# Fitting a minibinder to L-threonylcarbamoyladenylate synthase

The target is L-threonylcarbamoyladenylate synthase, a tRNA-modification enzyme, from an uncultured bacterium. The site spans the end of a helix and nearby loops, where tryptophans sit among charged and polar residues.

Target sequence: MIFAIPTDTCFWFASSLYDEAWFNLIYKLKWRMSDKRLSFVVKDFGDLKSIIDINSEQIDFLRNYPYPFTVLWGKINSFELPEFLSVADYAKIAVRVAERCLNPMLHDELVFPMFLTSANESWAPEIYSSIELESKFWNEKRIKIFEGTLKSCPPSDIFSFSWSTLEPLFIRKNH

The starting binder, 64 residues in two helices: NLSKEELIKIVGKDFKEMYDKFKKIIQEIAEKAGSSSKEEASKILDKIFDILFEKMMKEIKKIQ

Computed backbone of the complex, before any changes:
């Protein structure tokens, strides 16, 4: 099952990490080349330590970051990737935090961590309503679309940390 | 002179636009024919998608 969910930016597709069929379907739905990586989402800020090599001070920085964000950071060795992913391509992973970016009511519907990517086709604008999703994907039964309408919003800021400081190194800054 | 990435984007966009045209036509036919026709339309669109997506990937491989 692929979930199409409202977030603090736009609608996103979310799917299980361990089912290659759902992973491949996401790329088909987006008309996306397989050489582009997906993001991950963890349930809460504490769970970041289970997936990326992040310390408590960096987590505190993220808790206080005032805009939608995605952190790009090194995966810890103890977090095992699904076998169908390239270890080299996912040495650093892009991660969002559901505690921040998702309505808490959705947490009971989802099993974290998950893949996460915007619900629009590649080169198409972001989608901000479930009605638009239903219109675009009316023939796809493998998507569970959560109802919602969002205000237009820039994409999340994307950043990493500097090696020796808490200073963010922005890859994308929209806010 | 277009880069490889720009050529790939154009190819992808062209195939998606082609699929969207089929999807619109099939959707209109199914809506006029009634609810049982939506299931058949979905199966037809799955086949069209697989054909177009495979052709797109083949063309992109030539660029790479």
């Amino acid at each position: 099952m692929i979930f199409a969910i409202p977030t603090d930016t736009c609608f996103w597709f979310a799917s299980s990490l361990y089912d290659e069929a759902w992973f491949n379907l996401i790329y088909k739905l987006k008309w996306r080349m397989s050489d582009k990586r997906l993001s991950f989402v963890v349930k809460d800020f504490g769970d970041l330590k289970s997936i990326i090599d992040i310390n408590s001070e960096q987590i505190d920085f993220l808790r206080n970051y005032p805009y939608p964000f995605t952190v790009l950071w090194g995966k810890i060795n103890s977090f095992e990737l699904p076998e169908f992913l390239s270890v080299a391509d996912y040495a650093k992973i892009a991660v969002r935090v559901a505690e921040r970016c998702l309505n808490p009511m959705l947490h009971d519907e989802l099993v974290f961590p998950m893949f996460l990517t915007s619900a629009n086709e590649s080169w198409a604008p972001e989608i901000y309503s479930s009605i638009e999703l239903e219109s675009k994907f009316w023939n796809e039964k493998r998507i569970k679309i959560f109802e919602g309408t969002l205000k237009s919003c820039p994409p999340s800021d994307i950043f990493s940390f500097s090696w020796s400081t808490l200073e963010p190194l922005f890859i994308r800054k929209n806010h | 002179n277009l880069s490889k990435e720009e050529l790939i984007k154009i190819v992808g966009k062209d195939f998606k636009e082609m699929y969207d045209k089929f999807k619109k036509i099939i959707q209109e036919i199914a809506e006029k024919a009634g609810s049982s026709s939506k299931e058949e339309a979905s199966k037809i669109l799955d086949k069209i998608f697989d054909i177009l997506f495979e052709k797109m990937m083949k063309e992109i491989k030539k660029i790479q």

All structures and outcomes here are computed predictions, untested in the laboratory. Each variant is compared with the parent sequence, the best design up to that point.

## Around target Trp31 and Asn139

The first variant puts asparagine in place of Tyr19 on helix 1 and lysine in place of Leu45 on helix 2. The tyrosine rests against target Trp31 and hydrogen-bonds to Asn139, while the leucine contacts target Trp138 and Asn139. Predicted binding is reduced. No reliable bound arrangement emerges, perhaps because the polar replacements cover the tryptophans poorly.

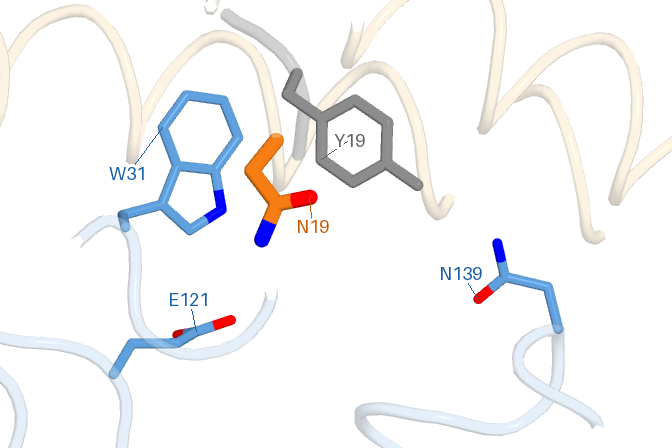
Asparagine (orange) in place of Tyr19 (gray), overlaid on the parent's pose, with target Trp31, Glu121 and Asn139 in blue. Here and below, any dashes link polar atoms that lie close in one sampled model; the description keeps to bonds found in a majority of the models.

Next, leucine replaces Ser42, which hydrogen-bonds to the backbone of target Asn139, and aspartate replaces Phe53, which lies against target Trp31. This helix 2 pair reduces predicted binding and leaves the binder's placement uncertain. Either the loss of a hydroxyl or the exchange of a ring for a charge could be responsible.

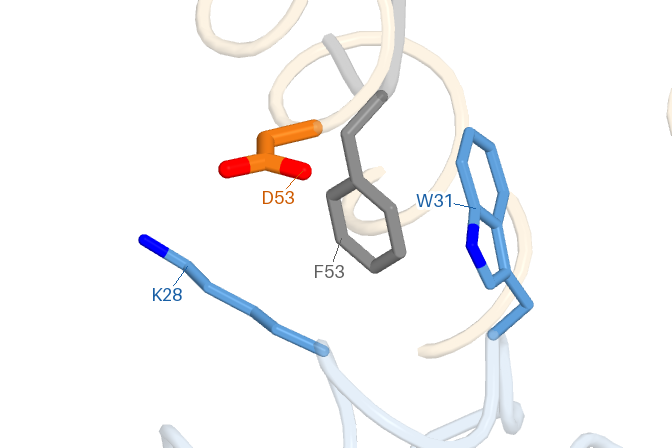
Aspartate in place of Phe53, overlaid on the parent's pose beside target Lys28 and Trp31.

Another variant has glutamate in place of Gln27, arginine in place of Phe49 and aspartate in place of Met57. On the target, the glutamine hydrogen-bonds to Trp138, the phenylalanine contacts Lys28 and Trp31, and the methionine meets Met33. Predicted binding is greatly improved, and all three substitutions are carried forward.

Arg49 keeps the ring's contacts and adds a salt bridge to target Glu140, while binder Asp46 pairs with target Arg142. Glu27 hydrogen-bonds to target Asn139, and Asp57 to the side chain and backbone of target Ser34. These polar links probably help, though their contributions cannot be separated here.

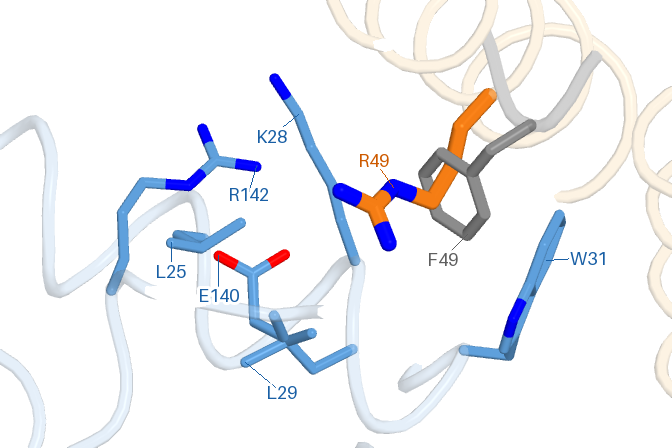
Arginine in place of Phe49, with target Lys28, Trp31, Glu140 and Arg142.

On helix 1, tryptophan replaces Tyr19, against target Trp31, and alanine replaces Lys23, which only grazes target Asn139. The result is a large reduction in predicted binding, with no dependable model of the complex. The larger ring may not fit, although losing the lysine could also matter.

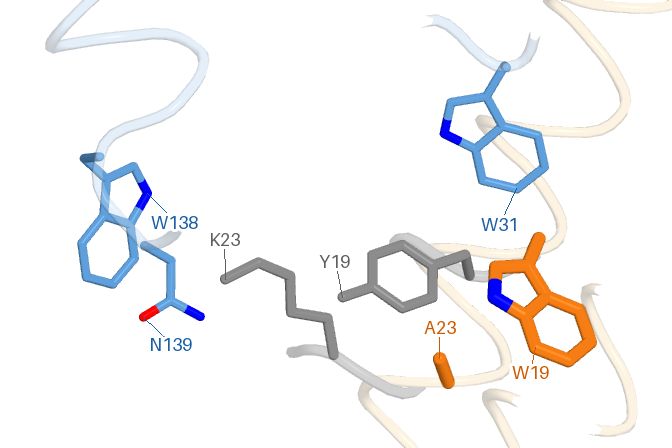
Tryptophan and alanine in place of Tyr19 and Lys23, with target Trp31, Trp138 and Asn139.

## Target Trp123 and the Glu140 loop

Valine goes in place of Gly12, a helix 1 residue scarcely in contact with target Trp123. Predicted binding is improved, and Val12 joins the parent sequence. It now lies against Trp123, as does binder Ile8, suggesting a benefit from covering that ring with nonpolar groups. Binder Lys16 trades its salt bridge with target Glu121 for a hydrogen bond to the backbone of target Ser122.

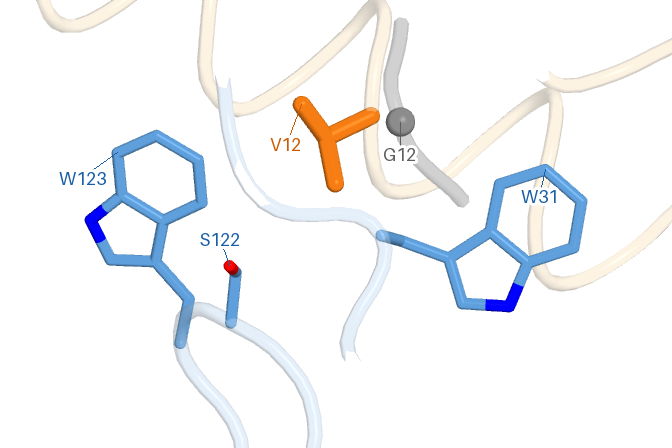
Valine in place of Gly12, with target Trp31, Ser122 and Trp123.

Phenylalanine then returns in place of Arg49, which contacts target Lys28 and Trp31 and pairs with Glu140. Predicted binding is sharply reduced. The ring still meets Lys28 and Trp31, but the Glu140 salt bridge disappears, along with the one between binder Asp46 and target Arg142. Arginine apparently does two jobs, packing with its long chain and pairing with its charged tip.

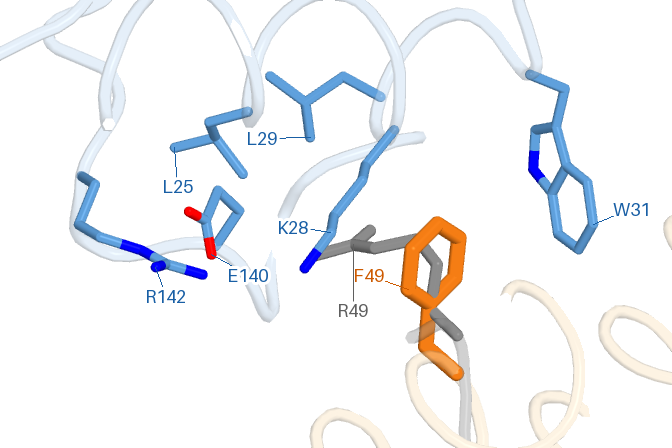
Phenylalanine in place of Arg49, with target Lys28, Trp31, Glu140 and Arg142.

Along helix 2, serine replaces Lys38, glutamine replaces Asp46 and phenylalanine replaces Met56. The old residues' target partners are, respectively, Trp138 and Asn139, Arg142, and Trp31. Predicted binding is essentially unchanged, so the parent stays. Ser38 hardly reaches Trp138, Gln46 hydrogen-bonds to the Asn139 backbone, and Phe56 still meets Trp31. Removing a negative charge near target Glu140 may offset the lost salt bridge.

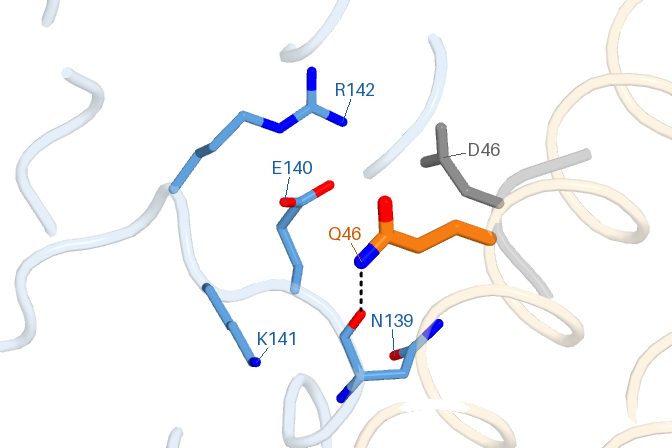
Glutamine in place of Asp46, with target Asn139, Glu140 and Arg142.

## Target Trp31, Ser34 and Glu121

Phenylalanine in place of Tyr19, beside target Trp31, comes with glutamate in place of Asp57, the hydrogen-bond partner of target Ser34. Together they greatly reduce predicted binding, and the binder cannot be placed reliably. The missing hydroxyl, the longer acid or their combination could be at fault.

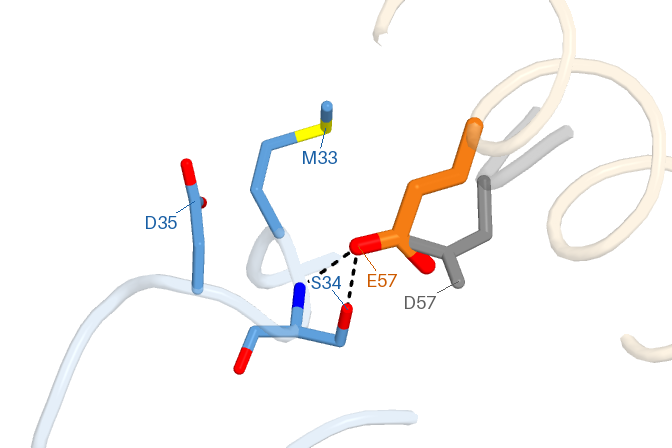
Glutamate in place of Asp57, with target Met33, Ser34 and Asp35.

The next variant has aspartate in place of Lys16, isoleucine in place of Lys38 and leucine in place of Ala41. Lys16 touches target Trp31, Glu121 and Ser122; Lys38 meets target Trp138 and Asn139; Ala41 just brushes that tryptophan. Predicted binding falls steeply, with no convincing complex. Repulsion between Asp16 and target Glu121 is one plausible cause.

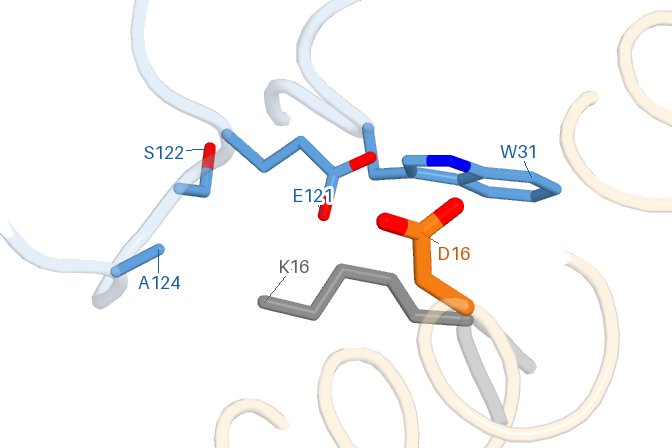
Aspartate in place of Lys16, overlaid on the parent's pose near target Trp31, Glu121 and Ser122.

Glutamate then replaces the same Lys16, with serine in place of Asp57 and arginine in place of Lys61. Asp57 bonds to target Ser34, which Lys61 only skims. Predicted binding is much reduced, and the new contacts are uncertain. An acid again sits where lysine faced target Glu121, suggesting repulsion, though neither variant isolates it.

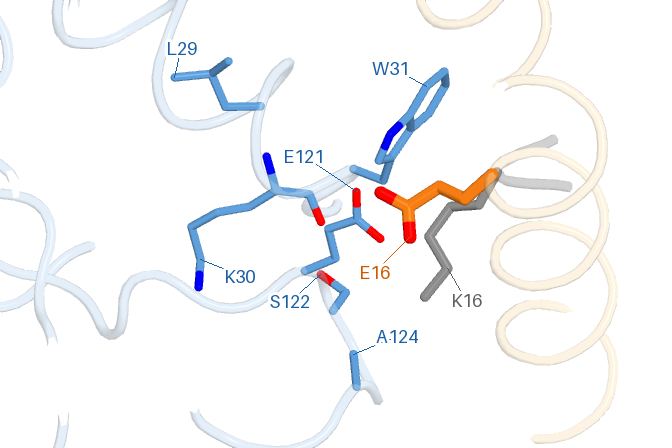
Glutamate in place of Lys16, overlaid on the parent's pose near target Trp31, Glu121 and Ser122.

## Beside target Trp138

Tyrosine alone replaces Lys38, which leans on target Trp138 and bonds through its own backbone to target Asn139. Predicted binding stays about the same, and the substitution is not kept. Tyr38 retains the tryptophan contact without the hydrogen bond, so neither that bond nor the charge seems essential.

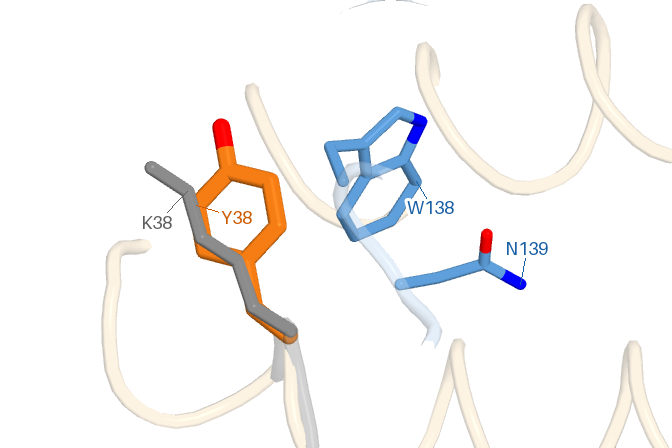
Tyrosine in place of Lys38, with target Trp138 and Asn139.

Aspartate in place of Glu27 shortens a side chain that, in the current parent, touches and hydrogen-bonds to target Trp138. This leaves predicted binding about level, and Glu27 stays. Asp27 scarcely reaches the ring, suggesting that this contact contributes little.

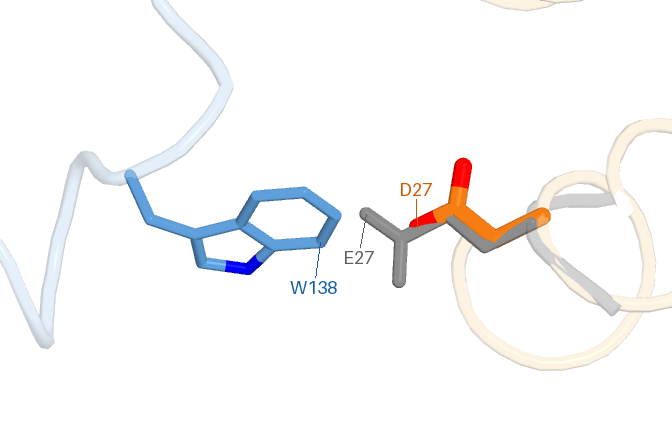
Aspartate in place of Glu27 beside target Trp138, with the parent overlaid on the variant's pose.

## Along target Tyr27 to Ser34

Phenylalanines replace both Leu52 and Met56, helix 2 residues lying against target Trp31. A large reduction in predicted binding follows. Phe52 stays on Trp31, but Phe56 moves to target Met33, and binder Lys16 loses its bond to target Ser122. Since Phe56 is tolerated in an earlier combination, crowding from Phe52 or the two rings together is the likelier explanation.

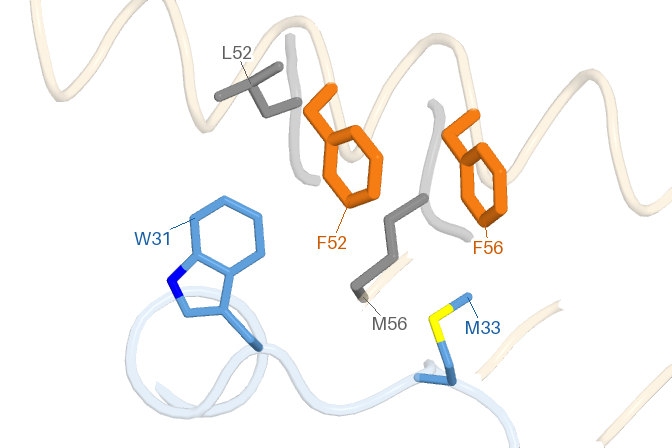
Phenylalanines in place of Leu52 and Met56, with target Trp31 and Met33.

Aspartate in place of Glu27 now comes with phenylalanine in place of Leu45 and glutamate in place of Asp57. The old acids bond to target Trp138 and Ser34 respectively, while Leu45 has no consistent partner. Predicted binding is effectively unchanged, and none is retained. Asp27 contacts target Trp138, Phe45 grazes target Asn139, and Glu57 keeps both bonds to target Ser34. That tolerance points toward Phe19 as the trouble in the earlier Glu57 variant.

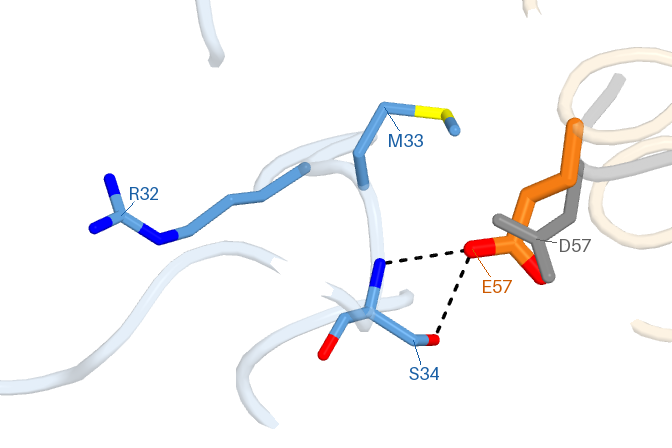
Glutamate in place of Asp57, with target Arg32, Met33 and Ser34.

Alanine replaces Ser42, which bonds to the backbone of target Asn139, and tyrosine replaces Phe53, which sits against target Tyr27, Lys28 and Trp31. Predicted binding is improved, and both enter the parent sequence. Ala42 gives up its hydrogen bond, while Tyr53 keeps the ring contacts and bonds to the backbone of target Arg32. The added hydroxyl is a plausible reason, but neither substitution is tested alone.

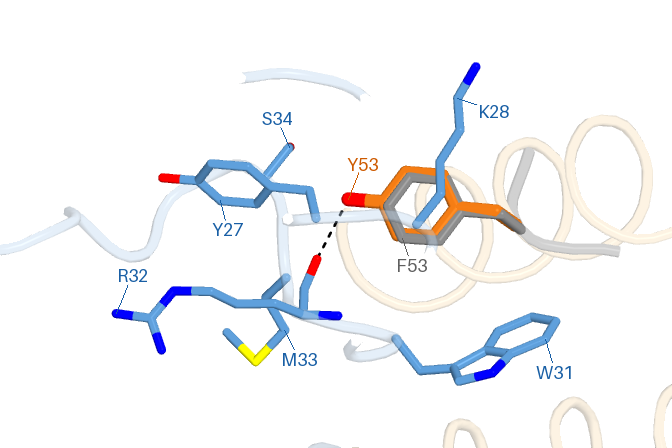
Tyrosine in place of Phe53, with target Tyr27, Lys28, Trp31 and Arg32.

Histidine then replaces Ala42, alanine replaces Tyr53 and tyrosine replaces Lys61. Tyr53 spans target Tyr27, Lys28, Trp31 and Arg32, whereas Ala42 and Lys61 lightly touch target Asn139 and Ser34. Predicted binding is greatly reduced, with no trustworthy placement. Removing the ring may leave a gap, though the two bulky additions could also interfere.

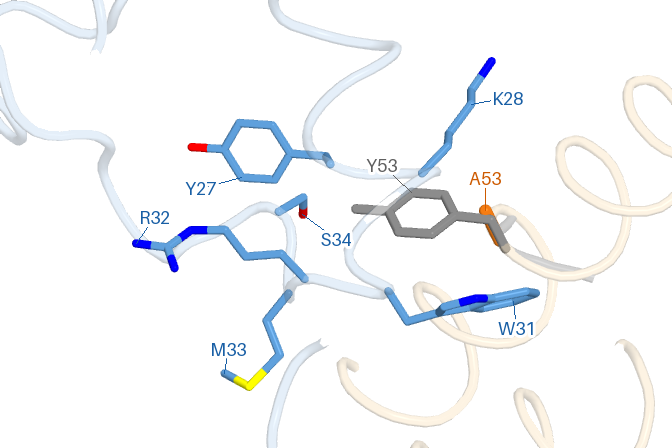
Alanine in place of Tyr53, overlaid on the parent's pose near target Tyr27, Trp31 and Arg32.

## The whole interface

The best design carries Val12, Glu27, Ala42, Arg49, Tyr53 and Asp57, and its predicted binding is greatly improved over the start.

Final sequence: NLSKEELIKIVVKDFKEMYDKFKKIIEEIAEKAGSSSKEEAAKILDKIRDILYEKMDKEIKKIQ

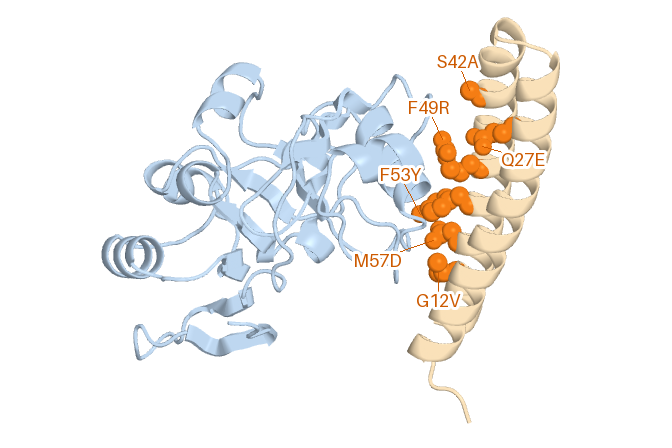
The final complex, with the target pale blue, the binder pale orange and side chains that differ from the start as orange spheres.

The predictions favor a binder that surrounds target Trp31 and makes polar links around it. The clearest evidence supports arginine at binder position 49, pairing with target Glu140, and a compact nonpolar valine at 12 against target Trp123. Combined substitutions also suggest tyrosines at 19 and 53, lysine at 16, and an acid at 57 that can hydrogen-bond to target Ser34.

Binder positions 27 and 38, beside target Trp138, appear more forgiving. The predictions argue against an acid at 16, paired phenylalanines at 52 and 56, removing the ring at 53, or giving up the charge at 49 for a purely hydrophobic contact.